The target is peptide deformylase from Chloroflexota.

Target sequence: MTILEIRIVPDPILKIKAHKIKKIDDSIKTLALDMFETLQDAHGVGLAANQVGVLKRIAVIQTSLEDEPIYIINPEITEMSGEREVEEGCLSVPGYIGNIFRSENVKVKAQNLDGKRIKIDATGLLAQALEHEIDHLNGILYLDHLKSHESLRKITDETETDTEDEEVSAKETTS

Starting binder sequence: MDLKKYSKEELEEFLEAGPDIRLDYLFLNLMDAKSKKERKEITKEVFKEFLEFRERFKEALKEQ

The predicted pose of the binder on its target:
């Protein structure tokens, strides 16, 4: 299994609609396993093939480390209902989080790796992940859902920052 | 990135998508700008990079 390069803004591939997979063969199965390995290495919840440089309609989602990953091939959202505000980050937009609105419930039809048709009726984190990853397959980033620029923030591990002088001993001190 | 692995149709899609993703990138870079001067410099650099990327894809298309 191989760790694939995750493509980030401003790579144009992130805005291109992935192409339908006509035959689920060994190359697709290899891609799927490499994507899952890549997702785990990055500590993500989901990954779409666009994000690893491949314009094919496949994504992998794992909302809990204790669960098996879900593979969705040629997914289509068939129903969406409700609305809730959520926080999202994205492996392809590193260093940021944003508040956007997502559906409370989504229903998705897709194929799994064996070519079997599956239907997923989801809420919560899984619904959010499904909508997020299917957006990627359609060339849509969560940035495209922002209602205002104030809804987007940079992630800072340490709080404050910028003492731009020399390396001072007292890293926080004056709070 | 290895542009040779993409078909002619895919490379054309890259060119078409370039402006859209470049606007997202500009937005991200402008979030922390503190002055009009700084915004102008950021915009110039983002546009310069965009033109360089566009030329790379055009060159790859010629080799298809």
């Amino acid at each position: 299994m191989t760790i694939l390069e995750i493509r980030i803004v401003p790579d144009p591939i992130l805005k291109i609609k992935a192409h339908k997979i006509k035959k689920i063969d060994d190359s697709i199965k290899t891609l799927a396993l490499d994507m899952f390995e890549t997702l785990q290495d990055a500590h993500g919840v989901g990954l779409a093939a666009n994000q690893v440089g491949v314009l094919k309609r496949i994504a992998v989602i794992q909302t809990s480390l204790e669960d098996e990953p879900i593979y969705i091939i040629n997914p289509e959202i068939t129903e969406m209902s409700g609305e809730r505000e959520v926080e999202e980050g994205c492996l392809s937009v590193p260093g940021y989080i944003g508040n956007i609105f997502r559906s409370e419930n989504v229903k998705v039809k897709a194929q799994n790796l064996d070519g079997k048709r599956i239907k997923i009726d989801a809420t919560g984190l899984l619904a959010q992940a499904l909508e997020h990853e299917i957006d990627h397959l359609n060339g849509i980033l969560y940035l495209d859902h922002l209602k205002s620029h104030e809804s987007l923030r940079k992630i800072t591990d340490e709080t404050e920052t910028d003492t731009e002088d020399e390396e001072v001993s007292a890293k926080e001190t004056t709070s | 990135m290895d542009l040779k692995k993409y078909s002619k149709e895919e490379l054309e899609e890259f060119l078409e998508a370039g402006p859209d993703i470049r606007l997202d990138y500009l937005f991200l870079n402008l979030m922390d700008a503190k002055s009009k001067k700084e915004r102008k410099e950021i915009t110039k650099e983002v546009f310069k990079e965009f033109l360089e990327f566009r030329e790379r894809f055009k060159e790859a298309l010629k080799e298809q």

Every structure and binding outcome described here is a computational prediction, and nothing was measured.

## Design 1

Binder substitutions Gly18 to Gln and Leu28 to Ala come out far behind the starting sequence in the prediction. Gly18 only grazes target Pro12, whereas Leu28 sits against target Val9, Val93, Tyr96 and Leu143 and hydrogen bonds to Tyr96 through its backbone. The variant cannot be placed reliably on the target. Alanine may leave this hydrophobic site underfilled, although Gln18 could also contribute. The starting sequence remains the template for further substitutions.

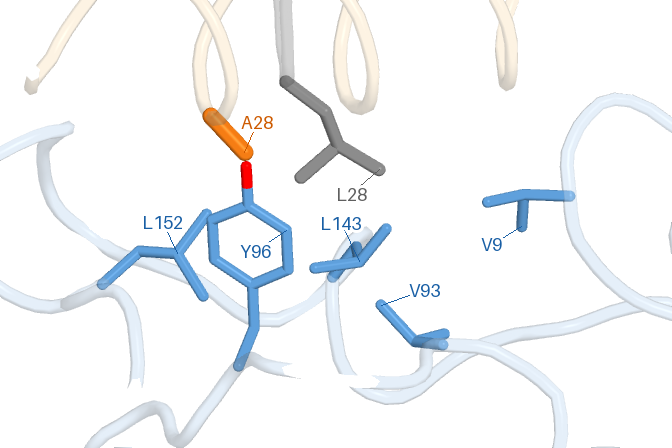
Leu28 to Ala near target Val9, Val93, Tyr96 and Leu143, with the old side chain gray, the new one orange and target residues blue. Here and below, any dashes link polar atoms that lie close in one sampled model; the text follows the consensus of the predictions, so the two can differ.

## Design 2

Arg22 to Tyr with Phe27 to Met, both in the binder's first helix, is predicted to be beneficial. Tyr22 keeps arginine's contact with target Pro10, and its ring plausibly suits the nonpolar proline. Met27 meets target Leu143, where phenylalanine met Leu146, His149 and Leu152. Elsewhere, binder Met31 gains target Arg153 and binder Phe53 gains target Pro12, while a few contacts lapse. Neither substitution can be credited alone, and both enter the template.

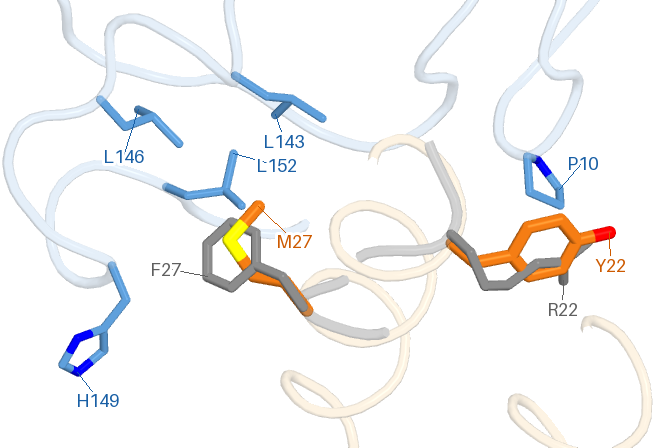
Arg22 to Tyr and Phe27 to Met, with target Pro10, Leu143, Leu146, His149 and Leu152.

## Design 3

With Leu28 to Pro and Met31 to Leu, the binder falls far behind the template in the prediction. Leu31 retains methionine's contacts with target Tyr96, Leu152 and Arg153. Pro28 keeps Tyr96 and gains Leu152, but loses target Val9, Val93 and Leu143. Lost burial and proline's tendency to distort helices are plausible causes.

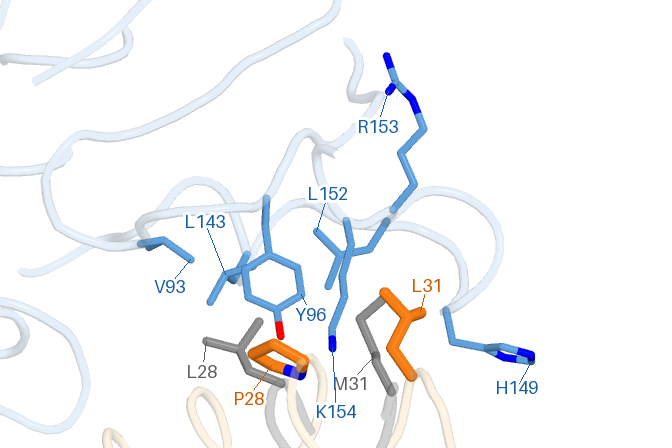
Leu28 to Pro and Met31 to Leu, with target Val93, Tyr96, Leu143, Leu152 and Arg153.

## Design 4

The predicted effect of binder Phe14 to Leu and Tyr25 to Trp is neutral. Leu14 still covers target Pro12, Ile13 and Ile16, suggesting that this nonpolar patch does not require an aromatic ring. Trp25 lies against target Val9 and Pro10, as tyrosine does. The template is unchanged.

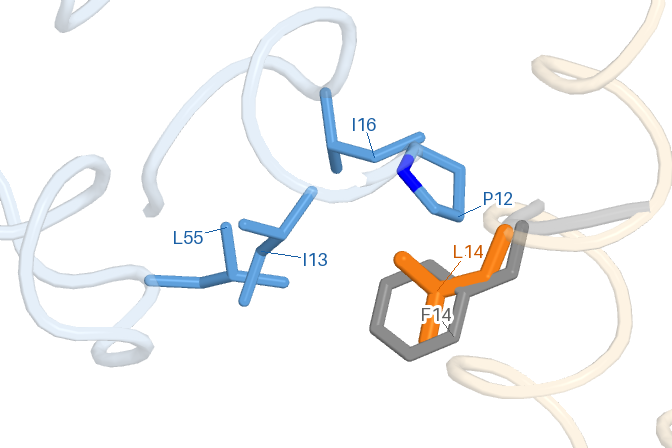
Phe14 to Leu beside target Pro12, Ile13 and Ile16.

## Design 5

Leu28 to Met and Met31 to Ile leave the binder about level with the template in the prediction. Met28 preserves all four of leucine's target partners and the backbone hydrogen bond, presumably because it is similarly sized, nonpolar and flexible. Ile31 keeps target Tyr96 and Leu152 but releases Arg153. Neither substitution is retained.

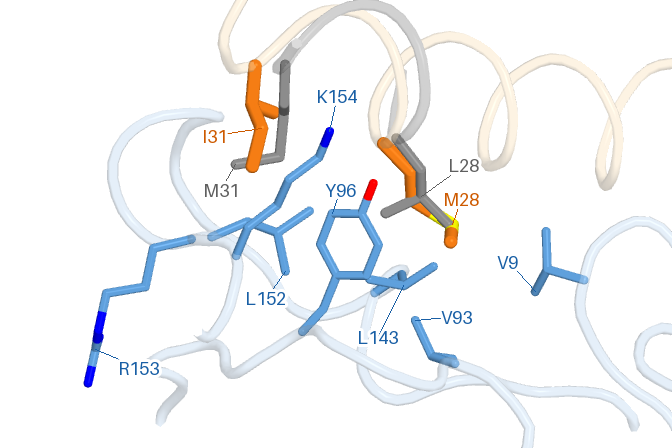
Leu28 to Met and Met31 to Ile, with target Val9, Val93, Tyr96, Leu143, Leu152 and Arg153.

## Design 6

Binder Phe14 to Met with Asp20 to Ser comes out ahead in the prediction. Met14 maintains the contacts with target Pro12, Ile13 and Ile16. Asp20 forms a salt bridge with target Lys15 but lies near the like-charged target Asp144. Serine hydrogen bonds to Lys15 instead, probably relieving that repulsion. Binder Met1 also reaches target Asp11, and binder Glu10 engages target His19 and Leu55. The two effects cannot be separated, and the pair joins the template.

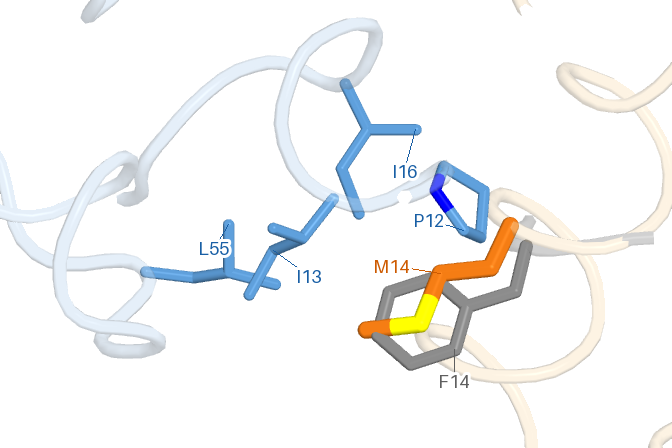
Phe14 to Met against target Pro12, Ile13 and Ile16.

## Design 7

Glu13 to Lys and Leu28 to His in the binder are predicted to be strongly deleterious. Lys13 only brushes target Ile16, which glutamate contacts steadily. His28 keeps target Val9, Val93 and Tyr96 but loses Leu143, and binder Ser20 loses its hydrogen bond. A polar imidazole may be poorly accommodated among these hydrophobic side chains.

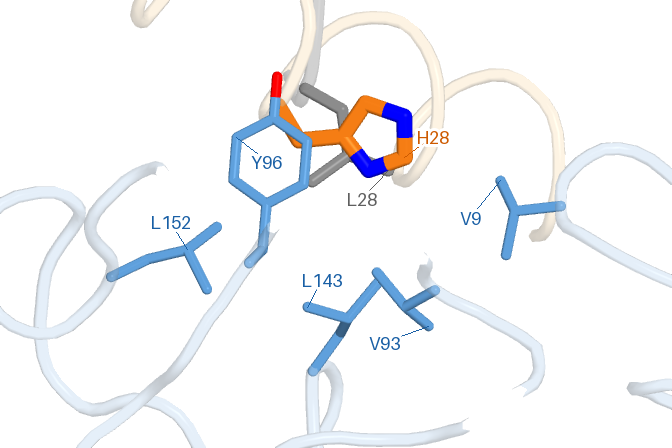
Leu28 to His among target Val9, Val93, Tyr96 and Leu143.

## Design 8

Changing binder Leu23 to Gly and Phe57 to Tyr makes little predicted difference. Position 23 has no persistent target contact with either residue. In the second helix, Tyr57 rests on target Pro12 as phenylalanine does, so the added hydroxyl appears tolerated. The template stays as it is.

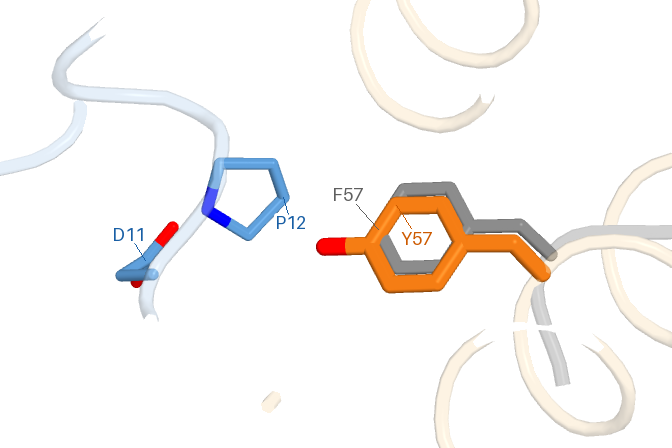
Phe57 to Tyr beside target Asp11 and Pro12.

## Design 9

Binder Asp24 to Ala with Tyr25 to Phe is predicted to be neutral and is not adopted. Alanine gives up the salt bridge to target Lys15 and most contact with Leu143, but also removes a negative charge near target Asp144; these effects may cancel. Phe25 retains target Val9 and Pro10, suggesting that the tyrosine hydroxyl is dispensable.

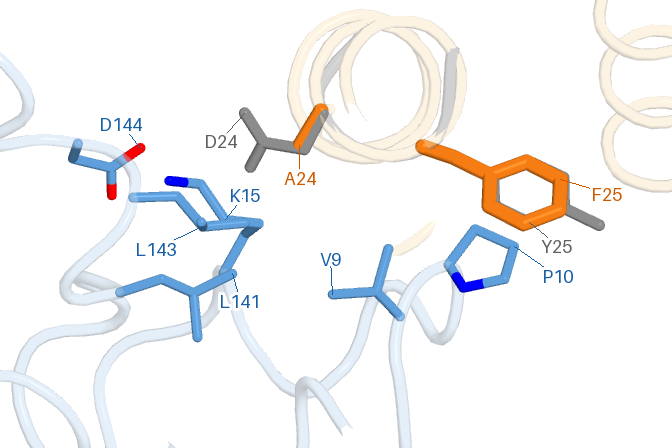
Asp24 to Ala and Tyr25 to Phe, with target Val9, Pro10, Lys15, Leu143 and Asp144.

## Design 10

The prediction puts binder Glu10 to Met with Leu28 to Phe far behind the template. Met10 keeps target Leu55 but loses the hydrogen bond to His19. Phe28 contacts only target Val93 and Tyr96, and binder Tyr6 and Met14 both leave target Ile13. The rigid ring may fit poorly enough to shift the binder, though position 10 could share responsibility.

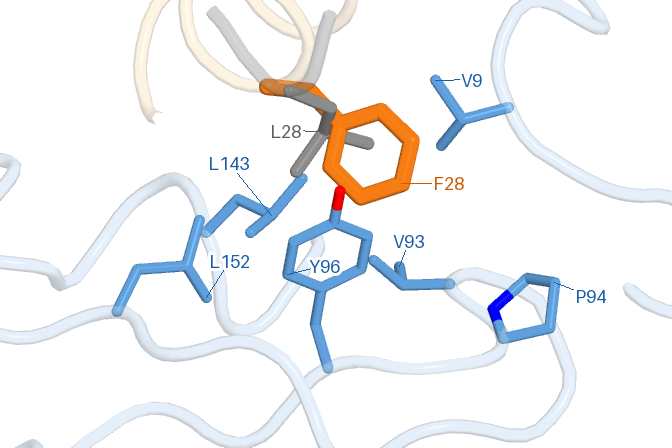
Leu28 to Phe among target Val9, Val93, Tyr96 and Leu143.

## Design 11

For binder Glu13 to Arg and Leu28 to Ser, the predicted effect is deleterious. Arg13 scarcely reaches target Ile16. Ser28 retains only target Tyr96, including the backbone hydrogen bond, and is probably too small and polar to replace leucine. The contacts do not explain why the setback is milder than in design 7.

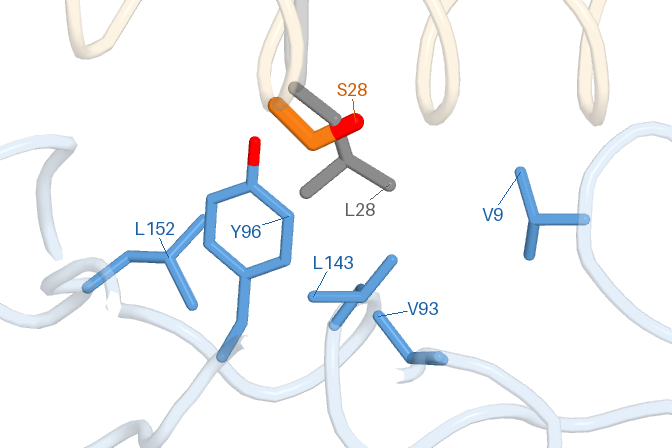
Leu28 to Ser, with target Val9, Val93, Tyr96 and Leu143.

## Design 12

Binder Glu13 to Asp and Met31 to His come out roughly even with the template in the prediction. Asp13 still touches target Ile16. His31 preserves target Tyr96, Leu152 and Arg153 and adds a hydrogen bond to the Leu152 backbone. This site seems to accept a polar ring, but the pair brings no net gain and is not kept.

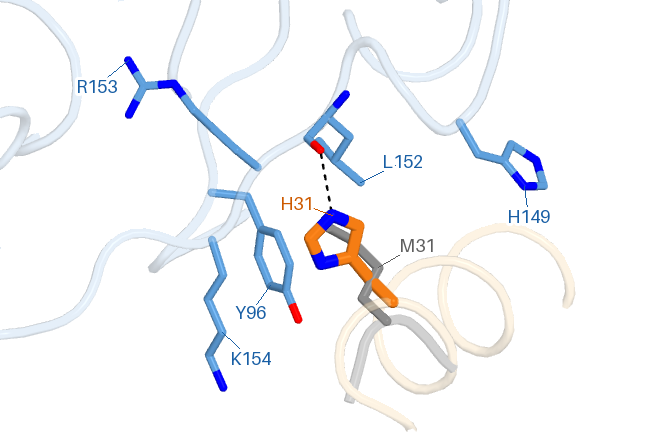
Met31 to His beside target Tyr96, Leu152 and Arg153.

## Design 13

Tyr6 to Asp, in the binder's N-terminal loop, and Phe53 to Ile, in its second helix, come out behind in the prediction. Tyr6 lies against target Ile13 and hydrogen bonds to Arg7 and the Gly53 backbone. Aspartate keeps none of these contacts, perhaps being too short despite a charge complementary to Arg7. Ile53 loses target Pro12, so either loss could matter.

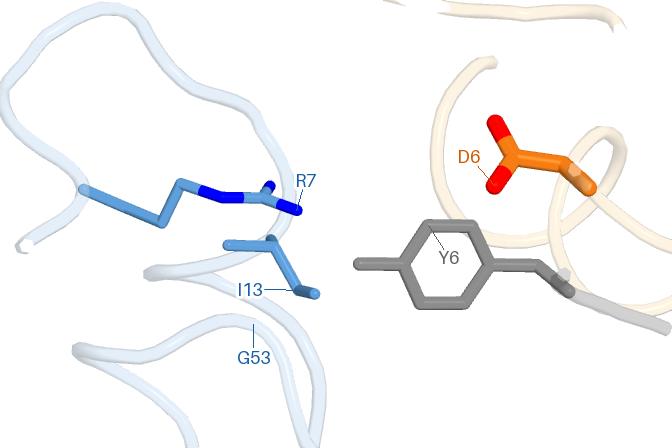
Tyr6 to Asp near target Arg7, Ile13 and Gly53.

## Design 14

A large predicted setback follows binder Ser20 to Phe and Leu28 to Gln. Phe20 cannot reproduce serine's hydrogen bond and hardly meets target Lys15. Gln28 holds only target Tyr96, losing Val9, Val93 and Leu143. Glutamine is close to methionine in length, so the contrast with design 5 suggests that nonpolar character matters alongside size.

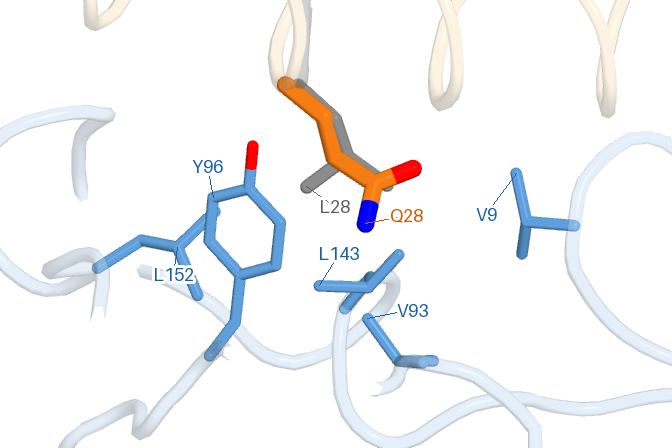
Leu28 to Gln, with target Val9, Val93, Tyr96 and Leu143.

## Design 15

Binder Tyr22 to Trp with Tyr25 to Thr is predicted to be deleterious. Both new residues keep target Pro10, but Thr25 loses Val9, as does binder Leu28. Since tryptophan and phenylalanine both preserve Val9 contact from position 25, the smaller threonine is the likelier cause, though it is not tested alone.

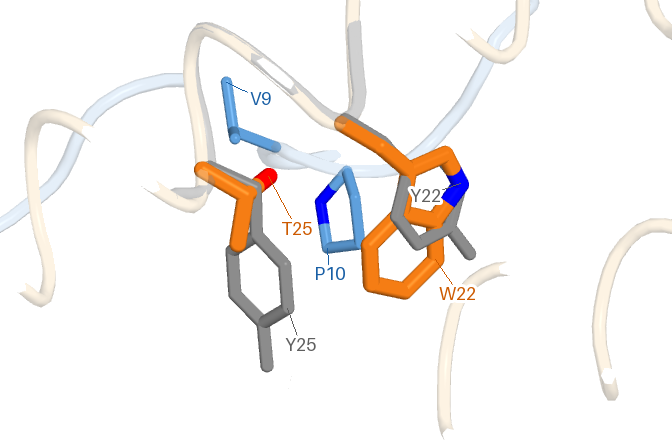
Tyr22 to Trp and Tyr25 to Thr beside target Val9 and Pro10.

## Design 16

With Glu13 to Ile and Leu28 to Trp, the binder comes out far behind in the prediction. Ile13 maintains contact with target Ile16. Trp28 touches target Leu143 and Leu152 but loses Val9, Val93, Tyr96 and the backbone hydrogen bond. The indole is probably too bulky to sit where leucine does.

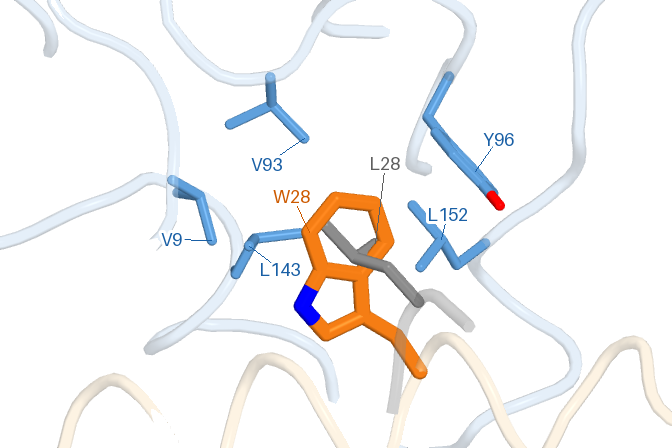
Leu28 to Trp, with target Val9, Val93, Tyr96, Leu143 and Leu152.

## Design 17

Phe53 to Met and Glu59 to Lys, both in the binder's second helix, are predicted to be neutral and are not retained. Met53 loses target Pro12, and position 59 has no lasting target contact before or after. The Pro12 contact from position 53 thus appears expendable, which points toward the loss of Tyr6 as the cause in design 13.

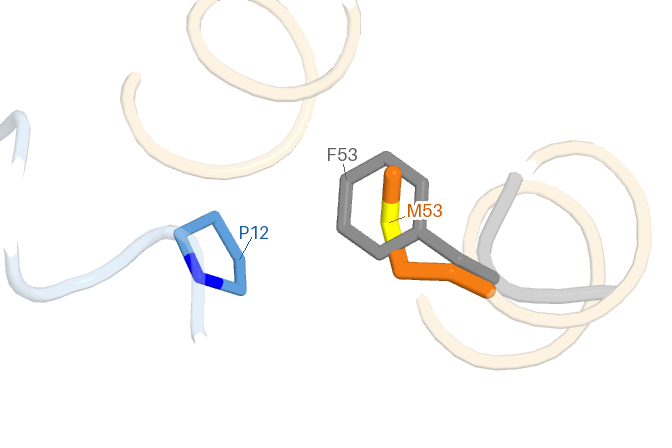
Phe53 to Met near target Pro12.

## Final design and target preferences

Design 6 is the best overall and comes out ahead of the starting binder, with a confidently predicted interface. It carries Phe14 to Met, Asp20 to Ser, Arg22 to Tyr and Phe27 to Met.

Final binder sequence: MDLKKYSKEELEEMLEAGPSIYLDYLMLNLMDAKSKKERKEITKEVFKEFLEFRERFKEALKEQ

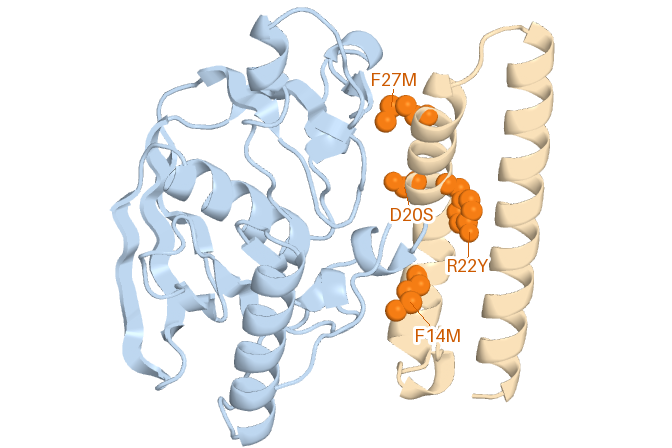
The final complex, with the target pale blue, the binder pale orange and side chains that differ from the start as orange spheres.

The predictions favor an interface carried mainly by nonpolar side chains on the binder's first helix, although each preference is inferred from paired substitutions. The clearest is for leucine or methionine at binder position 28, against target Val9, Val93, Tyr96 and Leu143. Every design with a small, polar, aromatic or proline residue there falls behind.

The predictions also favor an aromatic residue at binder position 25 over target Val9 and Pro10, a sizeable hydrophobic residue at 14 over target Pro12, Ile13 and Ile16, and tyrosine at 6 to reach target Arg7, Ile13 and Gly53. Tyr22 and Met27 are favored as a pair, as are Met14 and Ser20, the serine bonding to target Lys15 without placing a charge near Asp144. Binder position 31 tolerates methionine, isoleucine or histidine, and the substitutions at 23, 24, 57 and 59 change little. The main things to avoid are underfilling, crowding or adding polarity to the site around position 28, and shortening the side chains at 6 and 25.